# Antibody substitutions against a rhodanese-related sulfurtransferase

The target was a rhodanese-related sulfurtransferase from Cyclobacteriaceae: MKNIFNNFSKAILLAFVFTFTLQINNASAQEEVKALTPDKFEKATKKSKKAVILDIRTPEEVADGHIEGAEFADFLGDDFEKEISTLDKKKTYYVYCRSAKRTIPATAKMKEMGFKKVFMLEGGLNNWIESGKSVIKPE

The starting antibody Fv, numbered sequentially along each chain, was: VH: EVQLVESGPSLVKPSQTLSLTCSVTGDSVTSVYSNWIRKFPGNKLEFMGYISNSGSTYYKPSLKSRISITRDTSKNQYFLQLNSVTAEDTATYYCARPHPFYNSPNGPWFYWGQGTSVTVSS VL: DIQMTQTTSSLSASLGDGITISCRASQDIDVFLNWYQQKPDGTVKLLIYYIKFLASGVPSRFSGSGSGTDYSLTISNLEQEDIATYFCQQQYSLPPTFGGGTKLEIK

Backbone model:
Amino acid sequence: MKNIFNNFSKAILLAFVFTFTLQINNASAQEEVKALTPDKFEKATKKSKKAVILDIRTPEEVADGHIEGAEFADFLGDDFEKEISTLDKKKTYYVYCRSAKRTIPATAKMKEMGFKKVFMLEGGLNNWIESGKSVIKPE
Amino acid sequence: EVQLVESGPSLVKPSQTLSLTCSVTGDSVTSVYSNWIRKFPGNKLEFMGYISNSGSTYYKPSLKSRISITRDTSKNQYFLQLNSVTAEDTATYYCARPHPFYNSPNGPWFYWGQGTSVTVSS
Amino acid sequence: DIQMTQTTSSLSASLGDGITISCRASQDIDVFLNWYQQKPDGTVKLLIYYIKFLASGVPSRFSGSGSGTDYSLTISNLEQEDIATYFCQQQYSLPPTFGGGTKLEIK
């Protein structure tokens, strides 16, 4: 009985180490969330009906203007994790904030939660506007 | 399951080199940033430095002349060397690493060793 | 270096109470504020990262808030296992720096 458990534990440990090494390599390849220029971001989001634009700014920031068709989840709000947990994780997400600072931790969190395809807007909405792209205001 | 274990001497004489090892299991030592932190008597925590995935190092400026962080990928270990120690280097030393999803200098340290106490005394 | 200040070095509270620990940064640190727990045996665990996200296995009675230079850790329904020292940490710029810690004792 004890010898069987010891052999089982050793085999399980070796399998975990081997499996873990493979997962580490895959996880490292999946850790970087690519930042897209405004041109590439606009092109990608207009090409696919499965593309979701996600604005993670505060309601006050959104009221001043946002990208047309964006869905909203305030990264600084109490319900961020709850709100994004209801989203379809198989879709492709194009995430932006004001200057891209919040998108780094937000997209890392989304990848942790199992989102498969996540991109961010290089330089945030500031860069979008500076590049001559349009925004709309909510009603 | 990622685990980190510090090992090394508990007592070092002044002017000697403190050498510590962090043994990593459940993850590759090259997969994420690998950090050294110490806690002084009186509960002040100090980040000492890191070695990155690629082997690049960063050292806190006040330690830069005395510190070296290296690794051995075949043993899955990384190391701290602190030269010319004084009583002021008496501390508990920790290794710490981020989760792969948060692998950057800004990434929180999800994994910590238990710490190893080092006294620098004659 | 960015200085992190925890003005309260120790707190004493009763089981079931709520407490708030404050932390101030010497400059805006964006979202790069973490909280660590050090148990009396010296072990350290990440509690909260990027202001408000709970690390795996951390009970929901822990929460974090703040922005800019002012941050707080709140613990509700205090339990005996919460006896520890709590440190805030910035990772906005190198070197990462810690607050001086707040020791929590249960009456």

Every structure and binding outcome here came from computation rather than experiment.

## CDR-L1 and the heavy-chain loops

In step 1, the sequence containing light-chain L33->F, in CDR-L1, was predicted to bind about as tightly as the starting design. Neither version settled into a reliable pose, so the larger, aromatic side chain could not be tied to any contact. The starting design remained the running best.

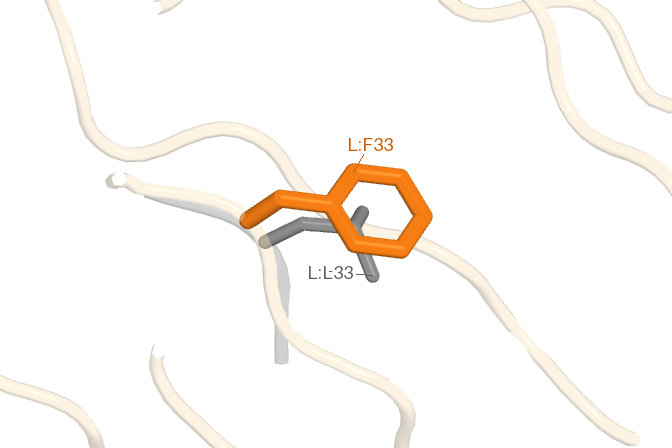
Light-chain L33->F, with no target residue near enough to draw; close-ups show old side chains in gray, new ones in orange and target residues in blue. Dashes in these pictures mark polar contacts in a single prediction; the text follows the consensus of the predictions, so the two can differ.

Step 2 introduced heavy-chain G26->T in CDR-H1 with F101->I and Y102->L in CDR-H3, and the prediction was looser binding. The trio replaced a flexible glycine and removed two aromatic rings. With the pose still uncertain, no contact explained the decline, and all three were discarded.

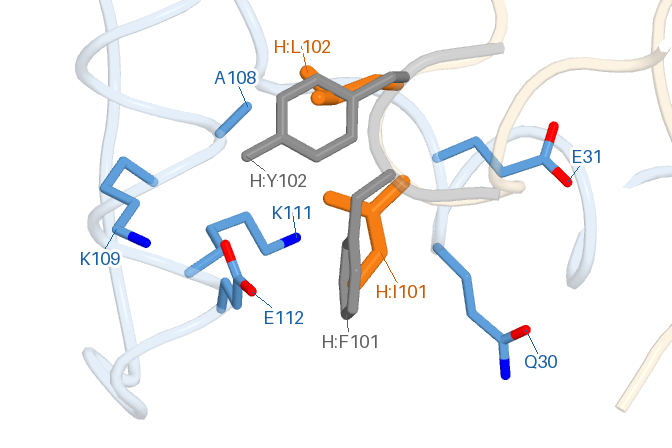
Heavy-chain F101->I and Y102->L with target E31, A108, K109, K111 and E112.

In step 3, the heavy-chain G26->L variant was modelled as roughly as good a binder as the running best. Adding a hydrophobic side chain to CDR-H1 left the placement on the target unresolved, and G26 stayed.

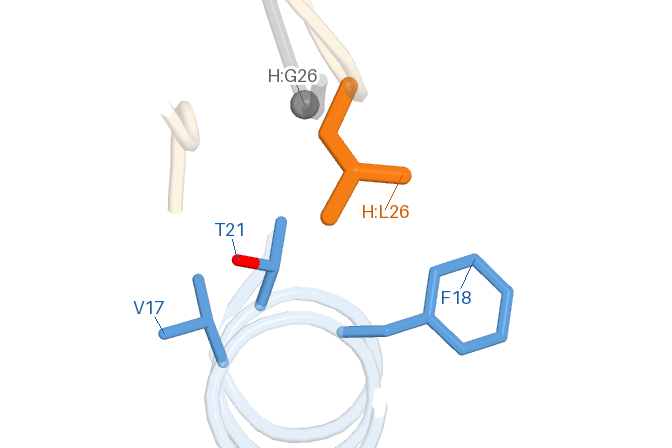
Heavy-chain G26->L with target V17, F18 and T21, the old binder laid onto the new pose.

## CDR-L2 and the adjoining framework

In step 4, the sequence containing light-chain K52->L, in CDR-L2, was expected to bind more loosely. Leucine lacks lysine's charge and hydrogen-bonding tip, but neither model was trustworthy enough to show whether that mattered. The substitution was dropped.

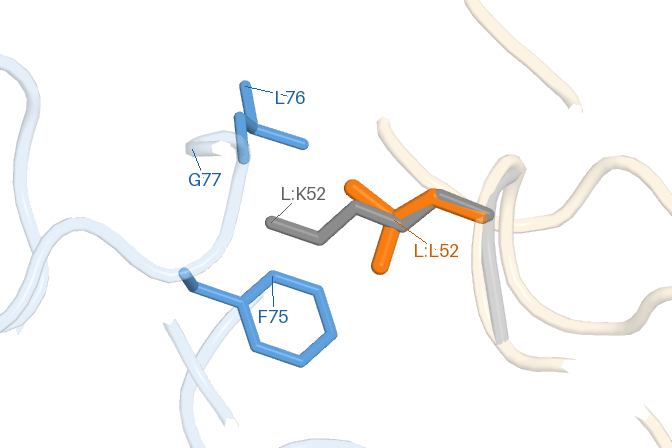
Light-chain K52->L with target F75, L76 and G77, the old binder laid onto the new pose.

When step 5 introduced light-chain Y49->P in the framework together with K52->W, the prediction was tighter binding. A credible pose appeared for the first time. Light-chain W52 lay against F75 and L76 in a target loop, hydrophobic partners suited to its broad ring, while P49 made no lasting contact.

This step alone could not divide the credit between the substitutions. Both entered the running best.

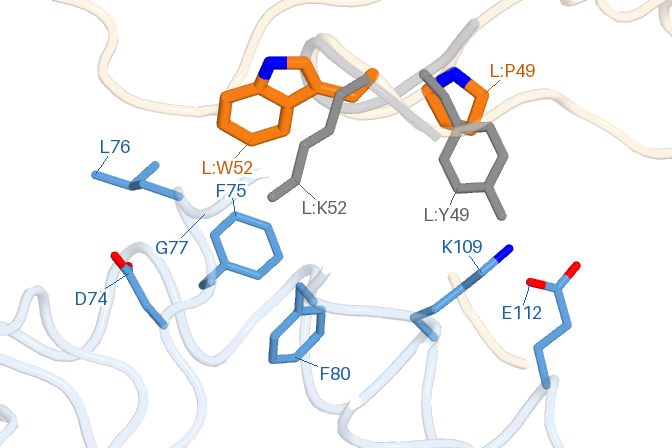
Light-chain Y49->P and K52->W with target F75, L76, G77, F80, K109 and E112.

## CDR-H3 and light-chain position 52

In step 6, the variant with heavy-chain F101->M, in CDR-H3, was predicted to be a far worse binder than the running best. F101 had rested against the target's helical K111 and E112, and with methionine the pose became unreliable.

Charged residues like these have nonpolar stems, which a flat, rigid ring may have covered better than a flexible chain could. F101 was kept.

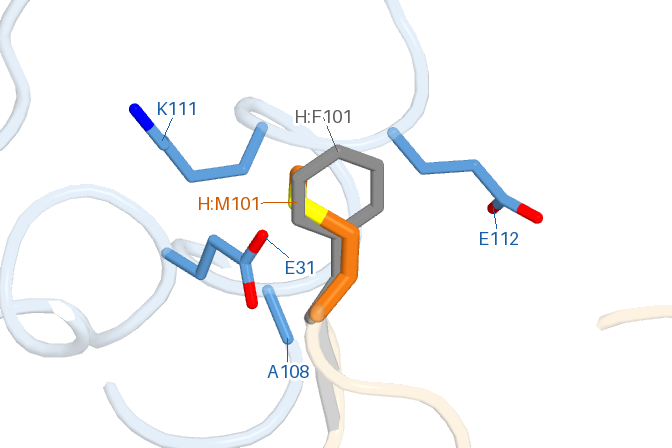
Heavy-chain F101->M with target E31, A108, K111 and E112, the variant laid onto the earlier design's pose.

In step 7, the sequence containing light-chain W52->K, which restored the original lysine, was computed to bind more tightly. The pose shifted, and tryptophan's contact with target F75 and L76 gave way to hydrogen bonds from lysine to the backbone of L76 and G77. Loops often expose backbone carbonyls, so an amine probably suited this spot better than a ring, which also fitted leucine's poorer showing in step 4.

This new running best differed from the start only by light-chain Y49->P. The proline was therefore sufficient for a predicted gain, though no contact of its own explained why.

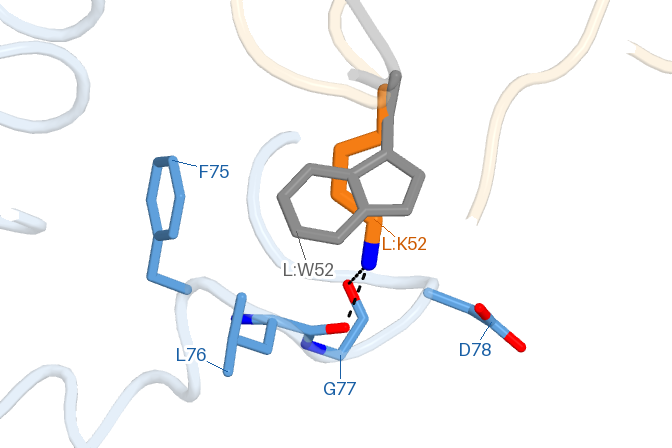
Light-chain W52->K with target F75, L76, G77 and D78.

With heavy-chain P100->K introduced into CDR-H3 in step 8, the model indicated tighter binding. Both proline and lysine only grazed target E31, so the contacts did not account for the gain. The pose moved, and releasing proline's backbone constraint may have let the loop sit differently. K100 was carried forward.

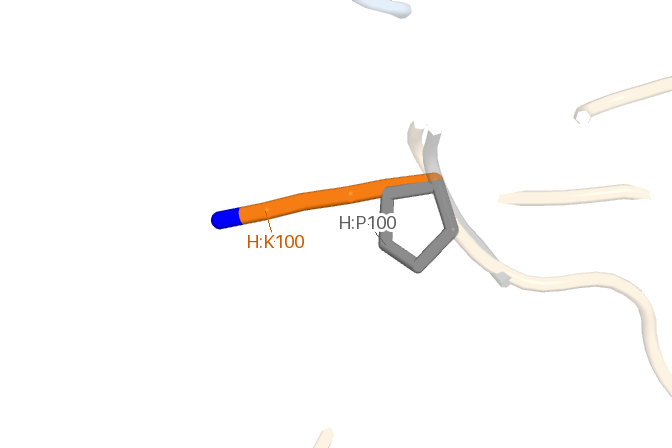
Heavy-chain P100->K, the old binder laid onto the new pose, with no target residue near enough to draw.

## Around heavy-chain position 102

In step 9, the variant with heavy-chain Y102->F and S104->T, both in CDR-H3, was expected to be a worse binder than the running best. Y102 had leaned on target A108 and E112 and hydrogen-bonded to E112. F102, lacking the hydroxyl, lost that bond and met A108 and K109 in a shifted pose.

Heavy-chain position 104 had no stable contact in either form. Light-chain Y92 gained a hydrogen bond to target K101, evidently without offsetting the loss, and the pair was set aside.

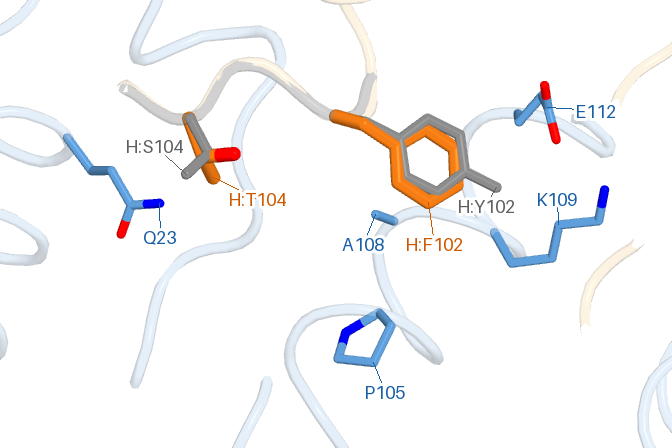
Heavy-chain Y102->F and S104->T with target Q23, P105, A108, K109 and E112, the old binder laid onto the new pose.

In step 10, the sequence containing heavy-chain N53->S, in CDR-H2, and Y102->F was predicted to bind much more loosely. No dependable pose remained. N53 had made no consistent contact, whereas Y102 had bonded to target E112, making the missing hydroxyl the likelier, though unproven, cause. Neither substitution was kept.

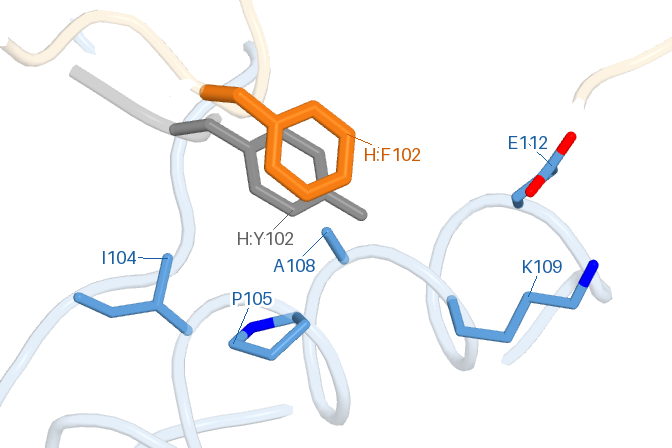
Heavy-chain Y102->F with target I104, P105, A108, K109 and E112.

Step 11 introduced heavy-chain Y102->F alone, and the calculation gave much looser binding. The pose shifted and the ring touched only target A108, losing both the packing and the hydrogen bond with E112. Since the two side chains differ by just a hydroxyl, that group probably helped anchor the loop to the glutamate. Y102 stayed.

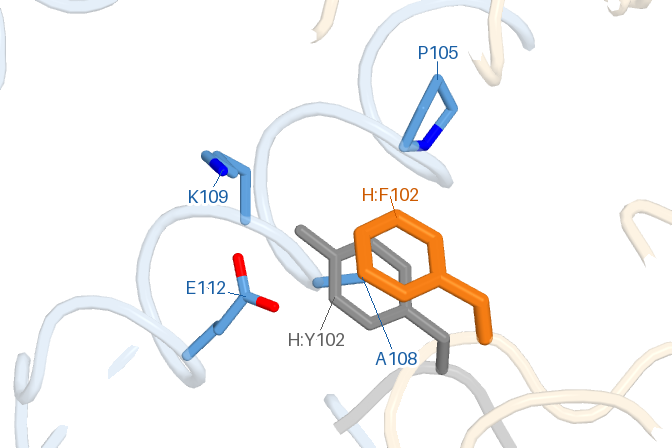
Heavy-chain Y102->F with target P105, A108, K109 and E112.

In step 12, the heavy-chain S104->T variant was modelled as about equal to the running best in binding. Neither small polar side chain engaged the target steadily, which pointed to Y102->F as the source of the decline in step 9. S104 was retained.

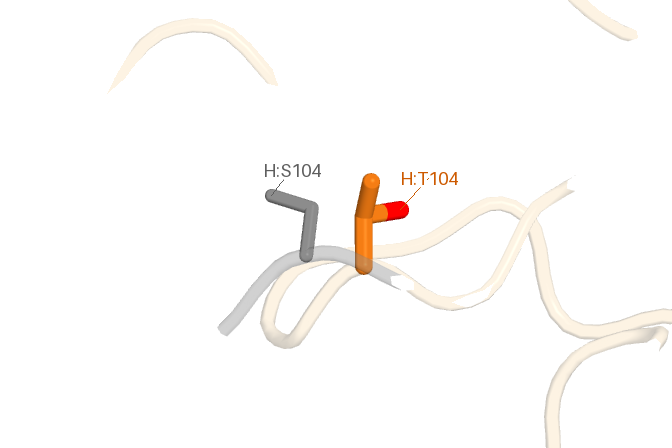
Heavy-chain S104->T, with no target residue near enough to draw.

## The aromatic residues of CDR-L2

In step 13, the sequence containing light-chain F53->Y was expected to bind far more loosely. F53 had nestled among target F75, F80, E81, P105 and K109, where loop and helices met, and the tyrosine variant could not be placed with confidence.

The added hydroxyl may have crowded this site or been buried without a partner. The same group that seemed useful at heavy-chain position 102 appeared costly here, and F53 stayed.

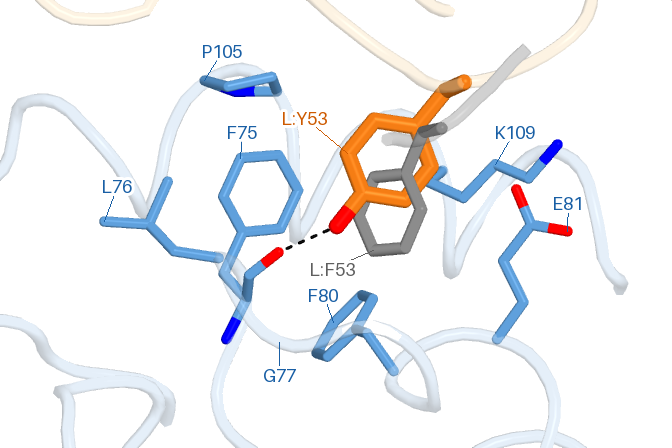
Light-chain F53->Y with target F75, F80, E81, P105 and K109.

Step 14 introduced heavy-chain S31->A in CDR-H1 with light-chain Y50->F and F53->L, and the prediction was much looser binding. The pose again became uncertain. Heavy-chain S31 had had no regular partner, but light-chain Y50 had lain against target P105, and F53 had filled the neighbouring site.

Leucine may have matched that site's shape poorly, although the three effects could not be separated. All were discarded.

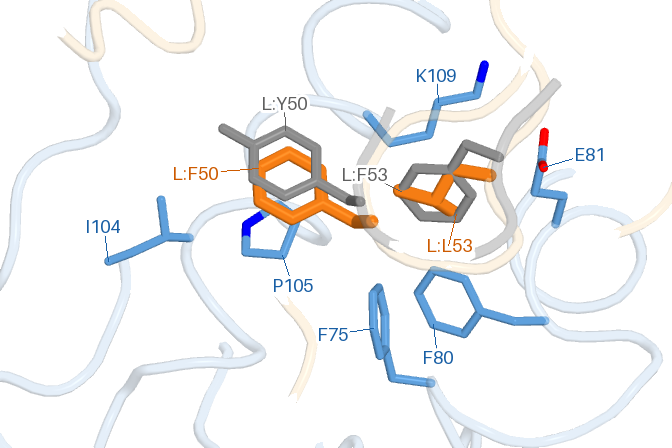
Light-chain Y50->F and F53->L with target F75, F80, E81, I104, P105 and K109.

## The heavy-chain loops and light-chain framework

In step 15, the variant with heavy-chain Y102->F and F110->H, both in CDR-H3, was computed to be about as good a binder as the running best. In a shifted pose, F102 lacked tyrosine's hydrogen bond to target E112 but lay against A108, K109 and E112. Neither F110 nor H110 held a contact with the target.

Compared with step 11, H110 seemed to compensate indirectly, perhaps by reseating the loop so that the ring packed more fully. The running best was unchanged.

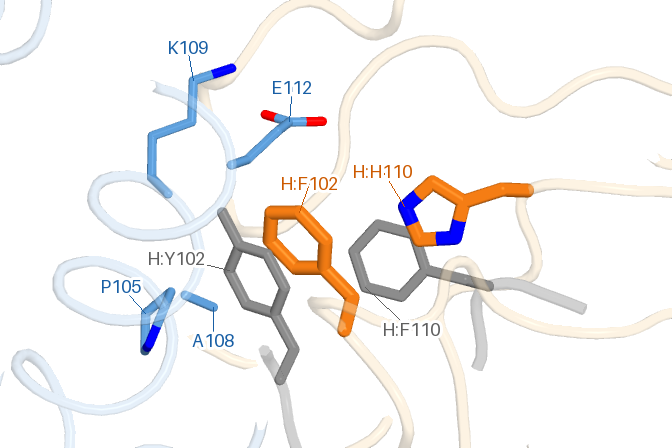
Heavy-chain Y102->F and F110->H with target P105, A108, K109 and E112.

In step 16, the sequence containing heavy-chain N53->S and F110->H with light-chain P49->Y was predicted to bind more tightly. The restored framework tyrosine hydrogen-bonded to target K109, something proline's side chain cannot do. Both heavy-chain positions remained without firm contacts, and as the pose shifted, light-chain K52 lost its bond to the target's L76 backbone.

The new bond was a plausible contributor, but Y49 had also been present in the poorly placed starting design, so context mattered and no single substitution earned the credit. All three were kept.

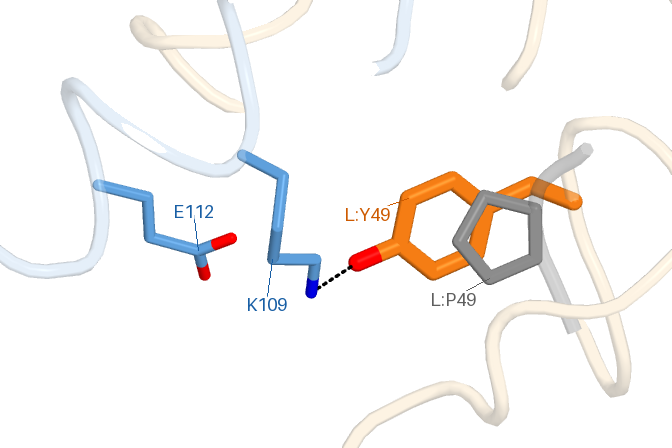
Light-chain P49->Y with target K109 and E112.

## The interface as a whole

The design from step 16 was the overall best, with a confident interface and far better predicted binding than the start: VH: EVQLVESGPSLVKPSQTLSLTCSVTGDSVTSVYSNWIRKFPGNKLEFMGYISSSGSTYYKPSLKSRISITRDTSKNQYFLQLNSVTAEDTATYYCARPHKFYNSPNGPWHYWGQGTSVTVSS VL: DIQMTQTTSSLSASLGDGITISCRASQDIDVFLNWYQQKPDGTVKLLIYYIKFLASGVPSRFSGSGSGTDYSLTISNLEQEDIATYFCQQQYSLPPTFGGGTKLEIK

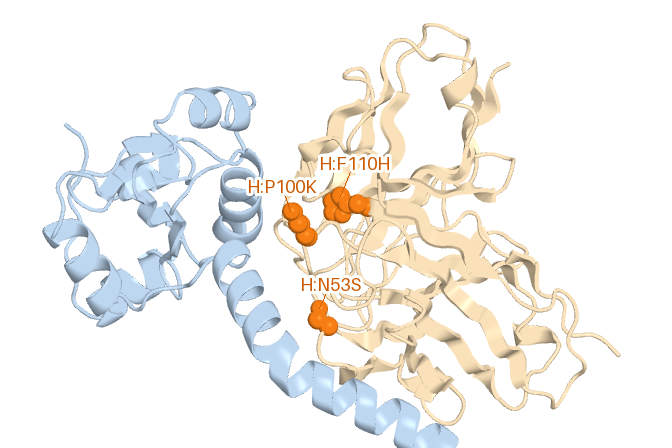
The whole final complex, with the target in pale blue, the binder in pale orange and side chains differing from the start as orange spheres.

Only heavy-chain N53->S, P100->K and F110->H distinguished it from the start. None made a substantial contact, so they presumably helped present side chains that were already there.

On the heavy chain, the predictions favored aromatic rings against the target's helical surface. F101 covered target E31, K111 and E112, while Y102 lay along A108, K109 and E112 and offered its hydroxyl to E112.

On the light chain, they favored phenylalanine at 53, against target F75, E81, P105 and K109, and lysine at 52, finally bonded to the backbone of F75 and G77. Light-chain Y49 bonded to target K109, and Y50 rested on P105. CDR-L1 added packing that was never tested by substitution: D30 on target K101, V31 on F75, R102 and P105, and F32 on K101 and I104.

The predictions argued against methionine at heavy-chain 101, tyrosine at light-chain 53, and leucine or tryptophan in place of light-chain K52. They also disfavored removing the hydroxyl of heavy-chain Y102, a loss tolerated only alongside H110. Overall, they favored well-fitted rings, with polar groups placed where the target offered a partner.